Mutating an antibody Fv against SdhE

The starting design is an antibody Fv whose binding loops sit around a surface loop and nearby helices of SdhE, an FAD assembly factor from Gammaproteobacteria. Every structure and outcome here reflects how a prediction model sees the interface, with nothing measured in a lab.

Target sequence: MAEADRLRWRCRRGMRELDELLIPFYDNRYAGLDQGERLAFERLLEYADQVLLEVLMERMSPSDPDIAHVVAEIRRTVVPAT

Starting design: VH: QVQLVQSGAEVKKPGASVKVSCKASGYTFTSYAINWVRQAPGQGLEWMGWISIKYGTTNYAQKVQGRVTMTADTSTSTAYMDLRSLRSDDTAVYYCARMSTWGGSVLLDVWGQGTTVTVSS VL: DIVMTQTPLSLSVTPGQPASISCKSSQSLLDFEGINNLYWYLQKPGQPPQLLIYKASNRASGVPDRFSGSGSGTDFTLKISRVEAEDVGIYYCMQGLFLPFTFGQGTKVEIK

Co-folded model of the target and the binder:
Amino acid sequence: MAEADRLRWRCRRGMRELDELLIPFYDNRYAGLDQGERLAFERLLEYADQVLLEVLMERMSPSDPDIAHVVAEIRRTVVPAT
Amino acid sequence: QVQLVQSGAEVKKPGASVKVSCKASGYTFTSYAINWVRQAPGQGLEWMGWISIKYGTTNYAQKVQGRVTMTADTSTSTAYMDLRSLRSDDTAVYYCARMSTWGGSVLLDVWGQGTTVTVSS
Amino acid sequence: DIVMTQTPLSLSVTPGQPASISCKSSQSLLDFEGINNLYWYLQKPGQPPQLLIYKASNRASGVPDRFSGSGSGTDFTLKISRVEAEDVGIYYCMQGLFLPFTFGQGTKVEIK
């Protein structure tokens, strides 16, 4: 299985809230990320689903600034400004 | 030799502002975040926030949210912490500290010498 | 916020004798990789804090091997096998799992 297909598959969590953030971000922005951003995104995907949701909803703050940056980029890319 | 050198001591009245500088040398400034940690007289350490130099993003401790701004000037390799609306309980030594994120590790590995801020009426 | 509790708050040690400091967190510091996000710092008199131990048990560069860290989850220990005069100061544990970073109250180590 191609590495890109494996990573996209890891973005699919089976939760609508997560899938609607992670999959569009991967499809539209991942290729444009620098190496550090890509590594941080891959590390973000290692969070358990409940923690990942809390982080993406900004109810928890990651201690790693690179992960925090990628969370902000995901939200900017797919969360509508309101 | 990695080094953080901070600005000198400040004496302020309540309601004033203070801006502490933290000049970095000996490493690639944009590759590390800068944290600010303070220590009131005879007390322990209290984290105030960090700035990611690479991305310009900040995170502030809730206790100082709304009163603090952390910035950086990459042309001079200097980080700044501006604390407004000072109170007597802001009297402390303020430290800047470099944070390594290499390999996902959170290390406050290099600290500045500290800047004493005294707020007295 | 994750609360960090150190005991004892003060130690007076005869030179050459061991010292042990306990740090307990209000919740587990294990991350998804199984790594304990617990750090130890020493603040010598008149100096800024310096890193001693990272990820619960790893000595920072230049730290003598008489310092050792152990523990997992919520219970952690720093041990000094033989205390020397240069080890005097205040020892802090810190959690680095989630913001805000939080420190224990500190343990003052003195030579008697």

Binder residues are marked HC (heavy chain) or LC (light chain), and unmarked residues are the target's. Numbering is sequential along each chain.

HC Trp50, HC Met99 and HC Thr101 gather around the target's Pro65, while HC Tyr55 lies against Glu37, Asp66 and His69. The third LC binding loop hydrogen-bonds through its backbone to Ser61 and Ser63, and LC Phe32 rests on Glu46 and Tyr47. Each mutant is made from, and compared with, the best design so far, called the reference.

What happens with HC A33R and HC T101S together?

Prediction: The mutant is far less likely to bind, by the model. HC Ala33 grazes Pro65 in the reference and HC Thr101 rests on it, but the mutant cannot be placed reliably. A long, charged arginine may not fit beside the proline, though the two mutations are not separated here.

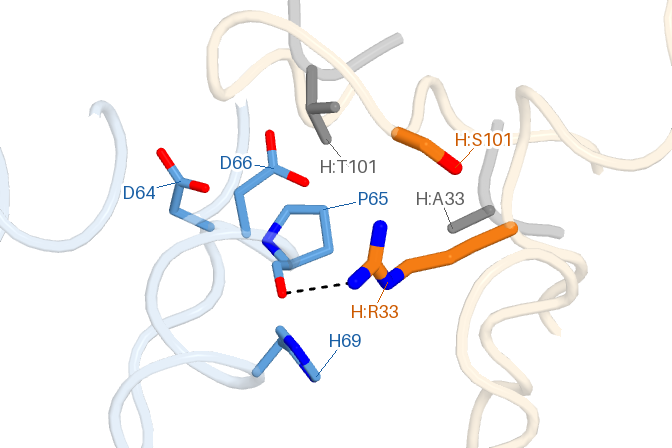
HC A33R and HC T101S, with old side chains in gray, new ones in orange, and target Asp64, Pro65, Asp66 and His69 in blue. Dashes in these pictures mark polar contacts in a single prediction; the text goes by what most predictions agree on, which may be fewer bonds.

How about LC L97I with LC L99E?

Prediction: The predicted effect is strongly negative. Both leucines hydrogen-bond to the target loop through their backbones, and LC Leu99 also lies along Ser61, Pro62 and Ser63. No trustworthy pose emerges afterward. Partly burying a charged glutamate could be costly, as could branching near the backbone in isoleucine.

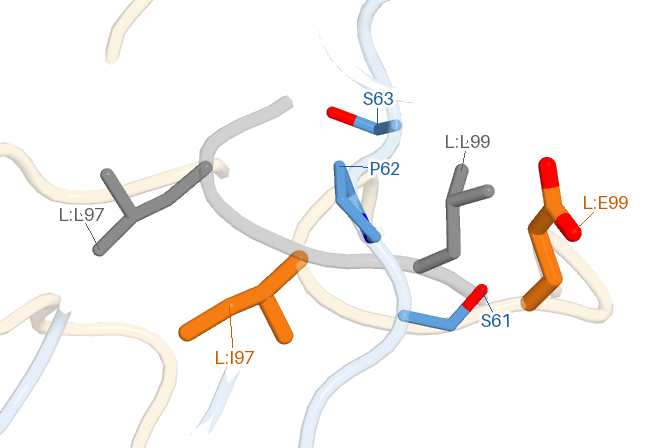
LC L97I and LC L99E beside target Ser61, Pro62 and Ser63.

What do two tyrosines, HC M99Y and HC T101Y, do?

Prediction: The predicted effect is neutral, and the reference stays. Both positions still meet Pro65. HC Tyr99 adds a hydrogen bond to the Ser63 backbone and HC Tyr101 reaches Asp66, but HC Trp50 shifts from Ala68 to Ser63 and HC Val106 leaves Ser63. Gains and losses may cancel.

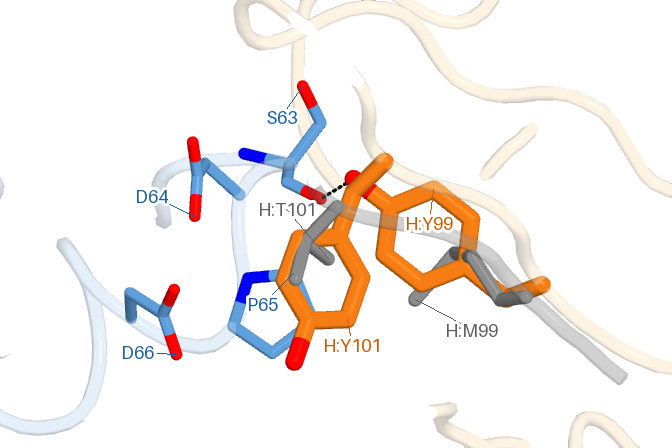
HC M99Y and HC T101Y with target Ser63 through Asp66.

Where does HC T101N with LC F101L lead?

Prediction: This mutant is more likely to bind, by the model, and becomes the reference. HC Asn101 gives up the threonine's contact with Pro65 and only brushes Arg43 and Asp64, while LC Leu101 eases off Ser63. Elsewhere, HC Val106 reaches Asp64, LC Phe98 meets Pro62, and LC Leu97 gains a backbone-to-backbone hydrogen bond with Ser63. Perhaps the pair lets its neighbours settle closer.

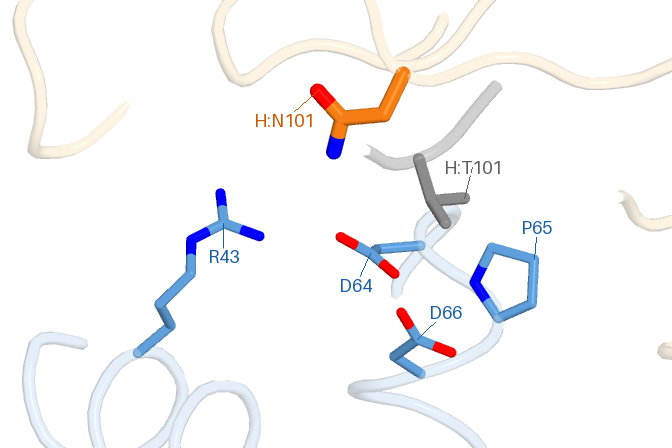
HC T101N with target Arg43, Asp64, Pro65 and Asp66.

What follows from HC S100P plus HC W102D?

Prediction: By the model, binding is less likely. Neither position holds a lasting contact before or after, so the effect is probably indirect. HC Tyr55 and HC Thr57 gain hydrogen bonds to Asp34 and His69 respectively, but the contacts just acquired with Pro62, Ser63 and Asp64 disappear.

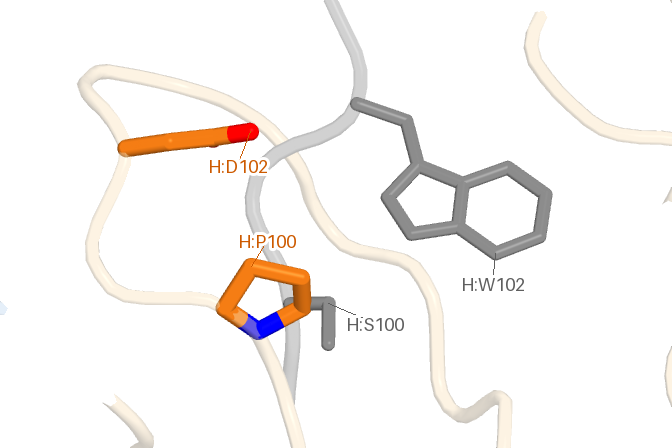
HC S100P and HC W102D, with no target residue near enough to draw.

How does HC G104F fare alongside LC L99A?

Prediction: The predicted effect is negative. HC Gly104 hydrogen-bonds to Arg43 through its backbone, whereas phenylalanine instead lies against Arg43, Glu46, Tyr47 and Ile67. LC Ala99 keeps the backbone bond to Ser61 but loses Ser63, and LC Phe32 leaves Tyr47. The new aromatic surface apparently fails to repay these losses.

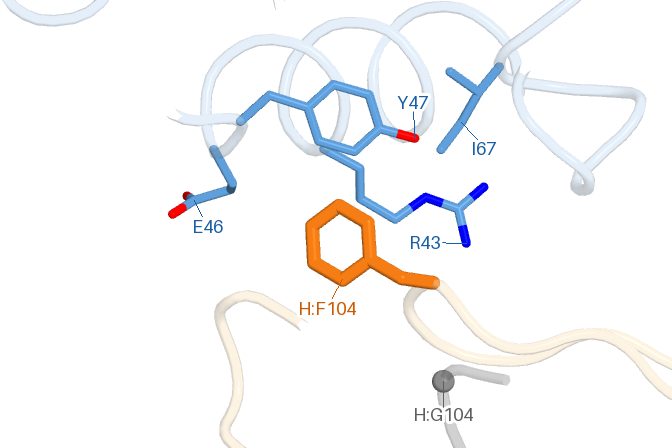
HC G104F with target Arg43, Glu46, Tyr47 and Ile67, the old binder laid onto the new pose.

And HC W102D by itself?

Prediction: Binding is about as likely as before, by the model, and the mutation is not kept. Neither side chain steadily engages the target. The earlier setback therefore seems to involve HC S100P, alone or in combination with this aspartate.

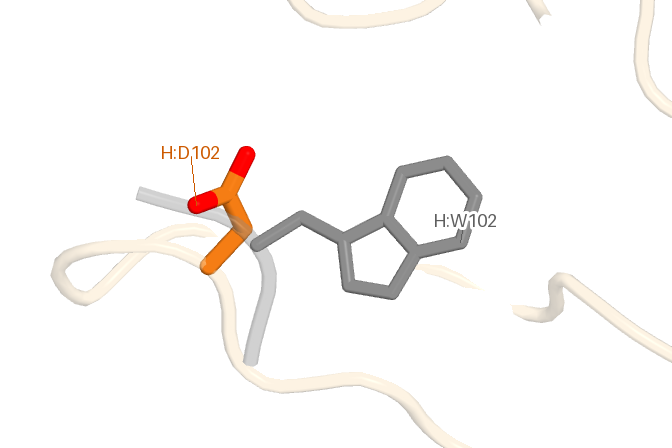
HC W102D, with no target residue near enough to draw.

What about HC A33L with LC L99I?

Prediction: The pair has a negative predicted effect. HC Leu33 touches Pro65 as the alanine does, and LC Ile99 preserves the contacts with Ser61 and Ser63. HC Trp50 moves from Ala68 to Ser63, and HC Tyr55 gains a hydrogen bond to Asp66. These contacts do not explain the decline.

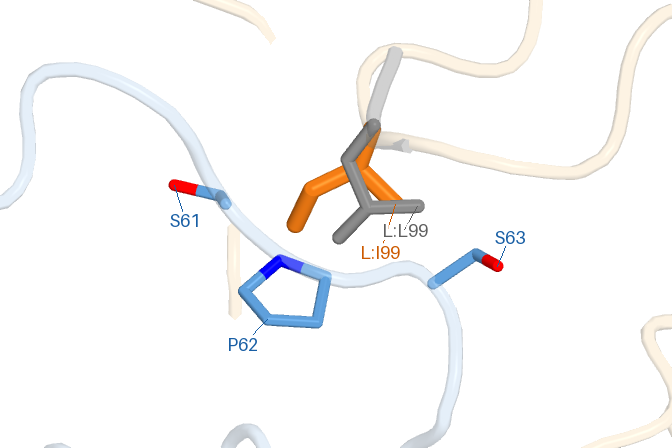
LC L99I beside target Ser61, Pro62 and Ser63.

What comes of HC V106I and LC L97F?

Prediction: The predicted effect is negligible, so the reference stands. HC Ile106 covers Ser63 and Asp64 just as valine does. LC Phe97 still hydrogen-bonds to Ser63 through its backbone, although the backbone-to-backbone bond goes. Both positions seem to tolerate a somewhat larger hydrophobic side chain.

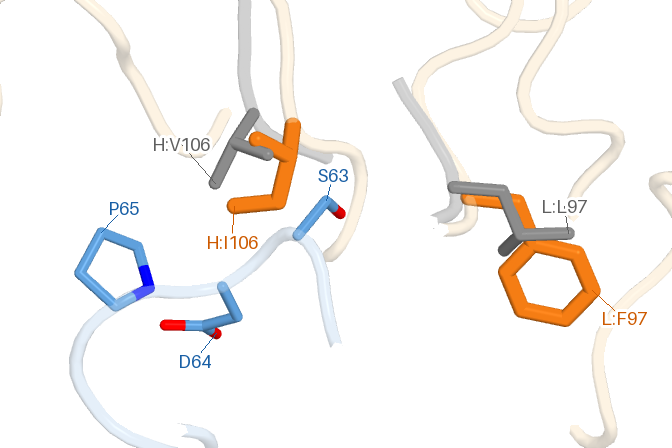
HC V106I and LC L97F with target Ser63, Asp64 and Pro65.

What if HC V106I comes with HC M99G instead?

Prediction: Binding becomes far less likely, by the model. Glycine loses the methionine's contact with Pro65, and HC Ile106 comes away from Ser63 and Asp64, though HC Trp102 picks up Asp66. Because the previous mutant tolerates this isoleucine, suspicion falls on glycine, which removes nonpolar surface and can loosen a loop.

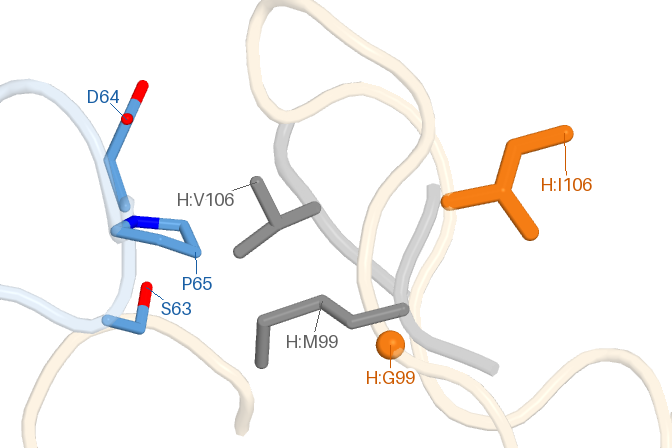
HC M99G and HC V106I with target Ser63, Asp64 and Pro65.

How do HC S52N and HC S100P work together?

Prediction: The predicted effect is positive, and both mutations enter the reference. Where HC Ser52 only skims Pro65, asparagine rests against it and hydrogen-bonds to its backbone and to Asp66. HC Pro100 comes just within reach of Pro65. HC Trp50 trades Ala68 for Ser63 and Asp64, which HC Val106 releases, and HC Tyr55 bonds to Asp34. The longer reach of the amide is a plausible cause, but no mutant isolates it.

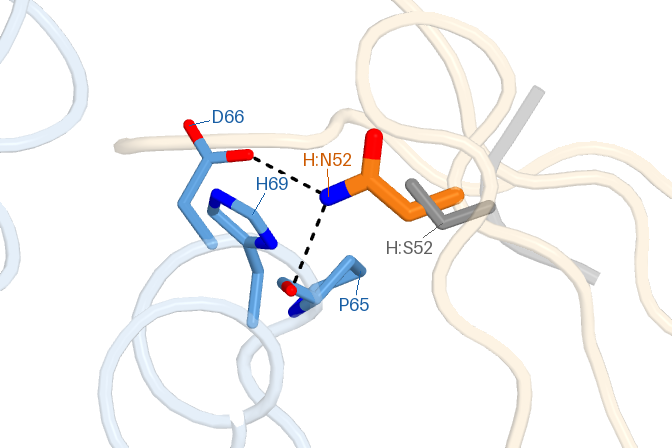
HC S52N with target Pro65, Asp66 and His69.

What does HC A33F do alone?

Prediction: It has a large negative predicted effect. Phenylalanine still touches Pro65, but HC Trp50 loses Asp64 and Pro65, and HC Asn52 loses its bond to the Pro65 backbone. New hydrogen bonds elsewhere, to Glu37 and Asp66, do not compensate. The ring probably crowds its neighbours away, which fits the poorer showing of the mutants carrying arginine or leucine here.

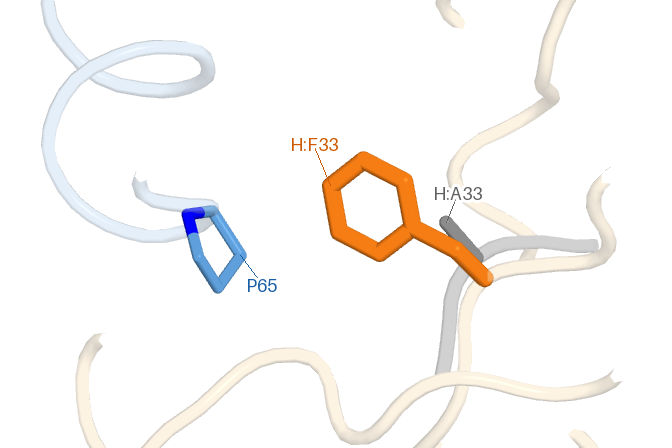
HC A33F with target Pro65, the old binder laid onto the new pose.

How does the interface respond to HC N59Q?

Prediction: The model finds binding no more or less likely, and asparagine stays. It brushes Ala68, while the longer glutamine also brushes Ser61 and Pro62. Such glancing contacts seem to count for little.

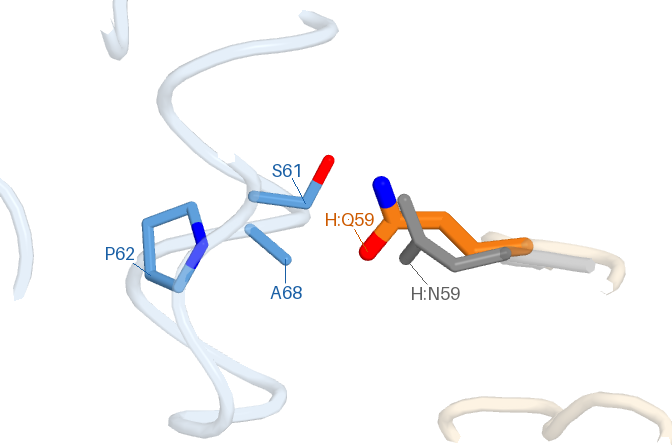
HC N59Q with target Ser61, Pro62 and Ala68.

What should we expect from HC N52T with HC Y55D?

Prediction: This mutant is much less likely to bind, by the model. In the reference, HC Asn52 bonds to Pro65 and Asp66, and HC Tyr55 lies across Asp34, Glu37 and His69. The mutant has no dependable placement. Threonine may be too short to replace the amide, and aspartate may be repelled by the acidic patch.

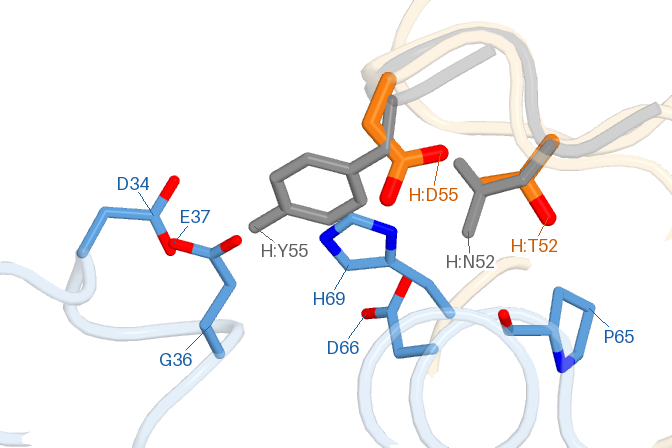
HC N52T and HC Y55D laid onto the earlier design's pose, near target Asp34, Glu37, Pro65, Asp66 and His69.

What is the effect of HC N101S?

Prediction: The mutant is more likely to bind, by the model, and takes over as the reference. HC Asn101 by now lies against Asp66 and shares a backbone-to-backbone hydrogen bond with it. Serine keeps that bond and nestles against Pro65 instead, suggesting a better fit in this arrangement. Serine here also appears in the first mutant, which points to HC A33R as the likelier trouble there.

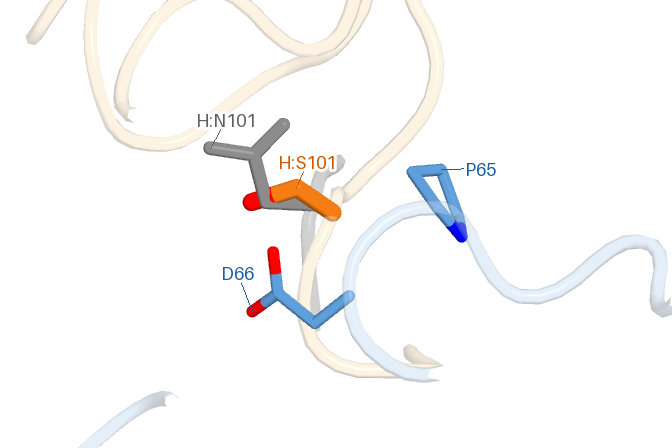
HC N101S beside target Pro65 and Asp66.

How do HC W50L and HC Y55K turn out?

Prediction: Their predicted effect is sharply negative, and the model cannot settle on a pose. In the reference, HC Trp50 spans Ser63 through Pro65, while HC Tyr55 hydrogen-bonds to Asp34 and the Glu37 backbone. Lysine might seem suited to acidic neighbours, but the pair removes broad rings whose shape probably matters.

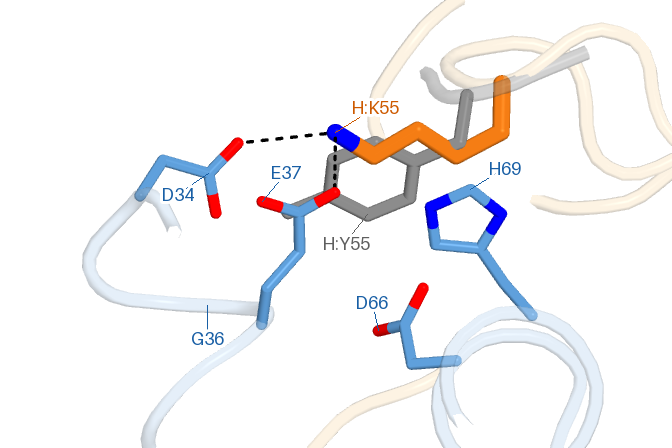
HC Y55K with target Asp34, Gly36, Glu37, Asp66 and His69.

What happens when HC P100L joins LC F101L's position as LC L101H?

Prediction: By the model, binding is far less likely. HC Leu100 loses the proline's faint touch on Pro65, and LC His101 skims Ser63 as leucine does. HC Val106 regains Ser63, but HC Ser101 loses its contact with Pro65 and its backbone bond to Asp66. Proline may hold that neighbour in place, although histidine could share the blame.

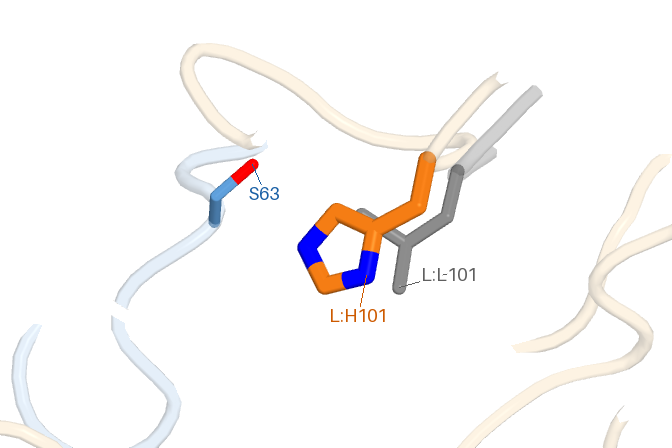
LC L101H beside target Ser63.

And HC M99G with LC L99A?

Prediction: The predicted effect is heavily negative. HC Gly99 loses Pro65, and LC Ala99 retains only its backbone bond to Ser61. HC Pro100 moves onto Pro65, yet HC Ser101 lets go of Pro65 and Asp66, and HC Trp50 exchanges Asp64 for Ala68. Trimming both side chains probably leaves the target loop poorly enclosed.

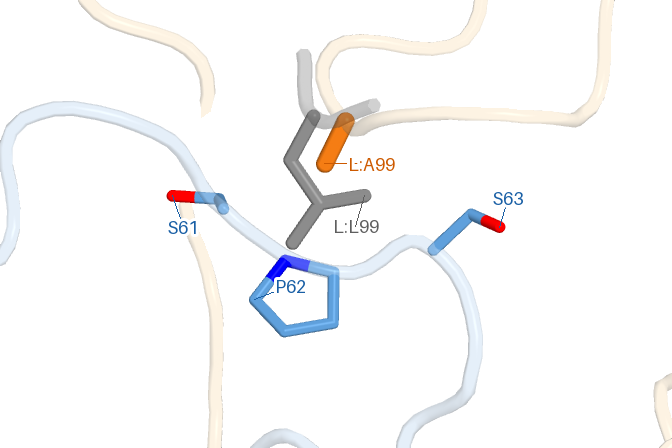
LC L99A beside target Ser61, Pro62 and Ser63.

The best design overall carries HC S52N, HC S100P, HC T101S (by way of asparagine) and LC F101L. By the model, it is far more likely to bind than the start, and its interface is predicted with confidence.

Final design: VH: QVQLVQSGAEVKKPGASVKVSCKASGYTFTSYAINWVRQAPGQGLEWMGWINIKYGTTNYAQKVQGRVTMTADTSTSTAYMDLRSLRSDDTAVYYCARMPSWGGSVLLDVWGQGTTVTVSS VL: DIVMTQTPLSLSVTPGQPASISCKSSQSLLDFEGINNLYWYLQKPGQPPQLLIYKASNRASGVPDRFSGSGSGTDFTLKISRVEAEDVGIYYCMQGLFLPLTFGQGTKVEIK

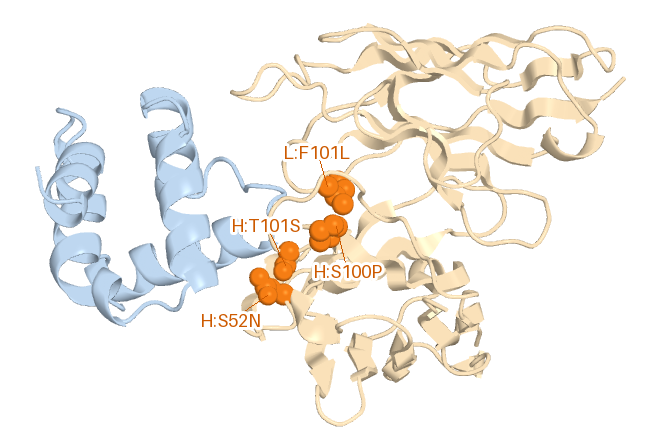
The whole final complex, with the target in pale blue, the binder in pale orange, and side chains that differ from the start as orange spheres.

What, then, does SdhE want from a binder? The predictions favor a close fit around its loop from Ser61 to Asp64 and the adjoining Pro65 and Asp66. Around Pro65, that means a small HC Ala33, a broad aromatic HC Trp50, and a substantial side chain at HC position 99, where methionine serves and tyrosine appears tolerated. HC Asn52 supplies an amide for hydrogen bonds, and HC Ser101 bonds to the Asp66 backbone, perhaps steadied by HC Pro100.

On the flanks, they favor keeping HC Tyr55 across Asp34, Glu37 and His69, accompanied by a salt bridge from HC Lys54 to Asp34 and a hydrogen bond from HC Thr57 to His69. LC Gly96, LC Leu97 and LC Leu99 hold the loop's serines through backbone bonds, and every mutant replacing LC Leu99 fares worse, though each also carries another mutation.

The clearest thing to avoid is bulk at HC position 33. On the evidence of paired mutations, the predictions also discourage glycine at HC position 99, a charged replacement for HC Tyr55, and changes that pull HC Ser101 away from Pro65 and Asp66.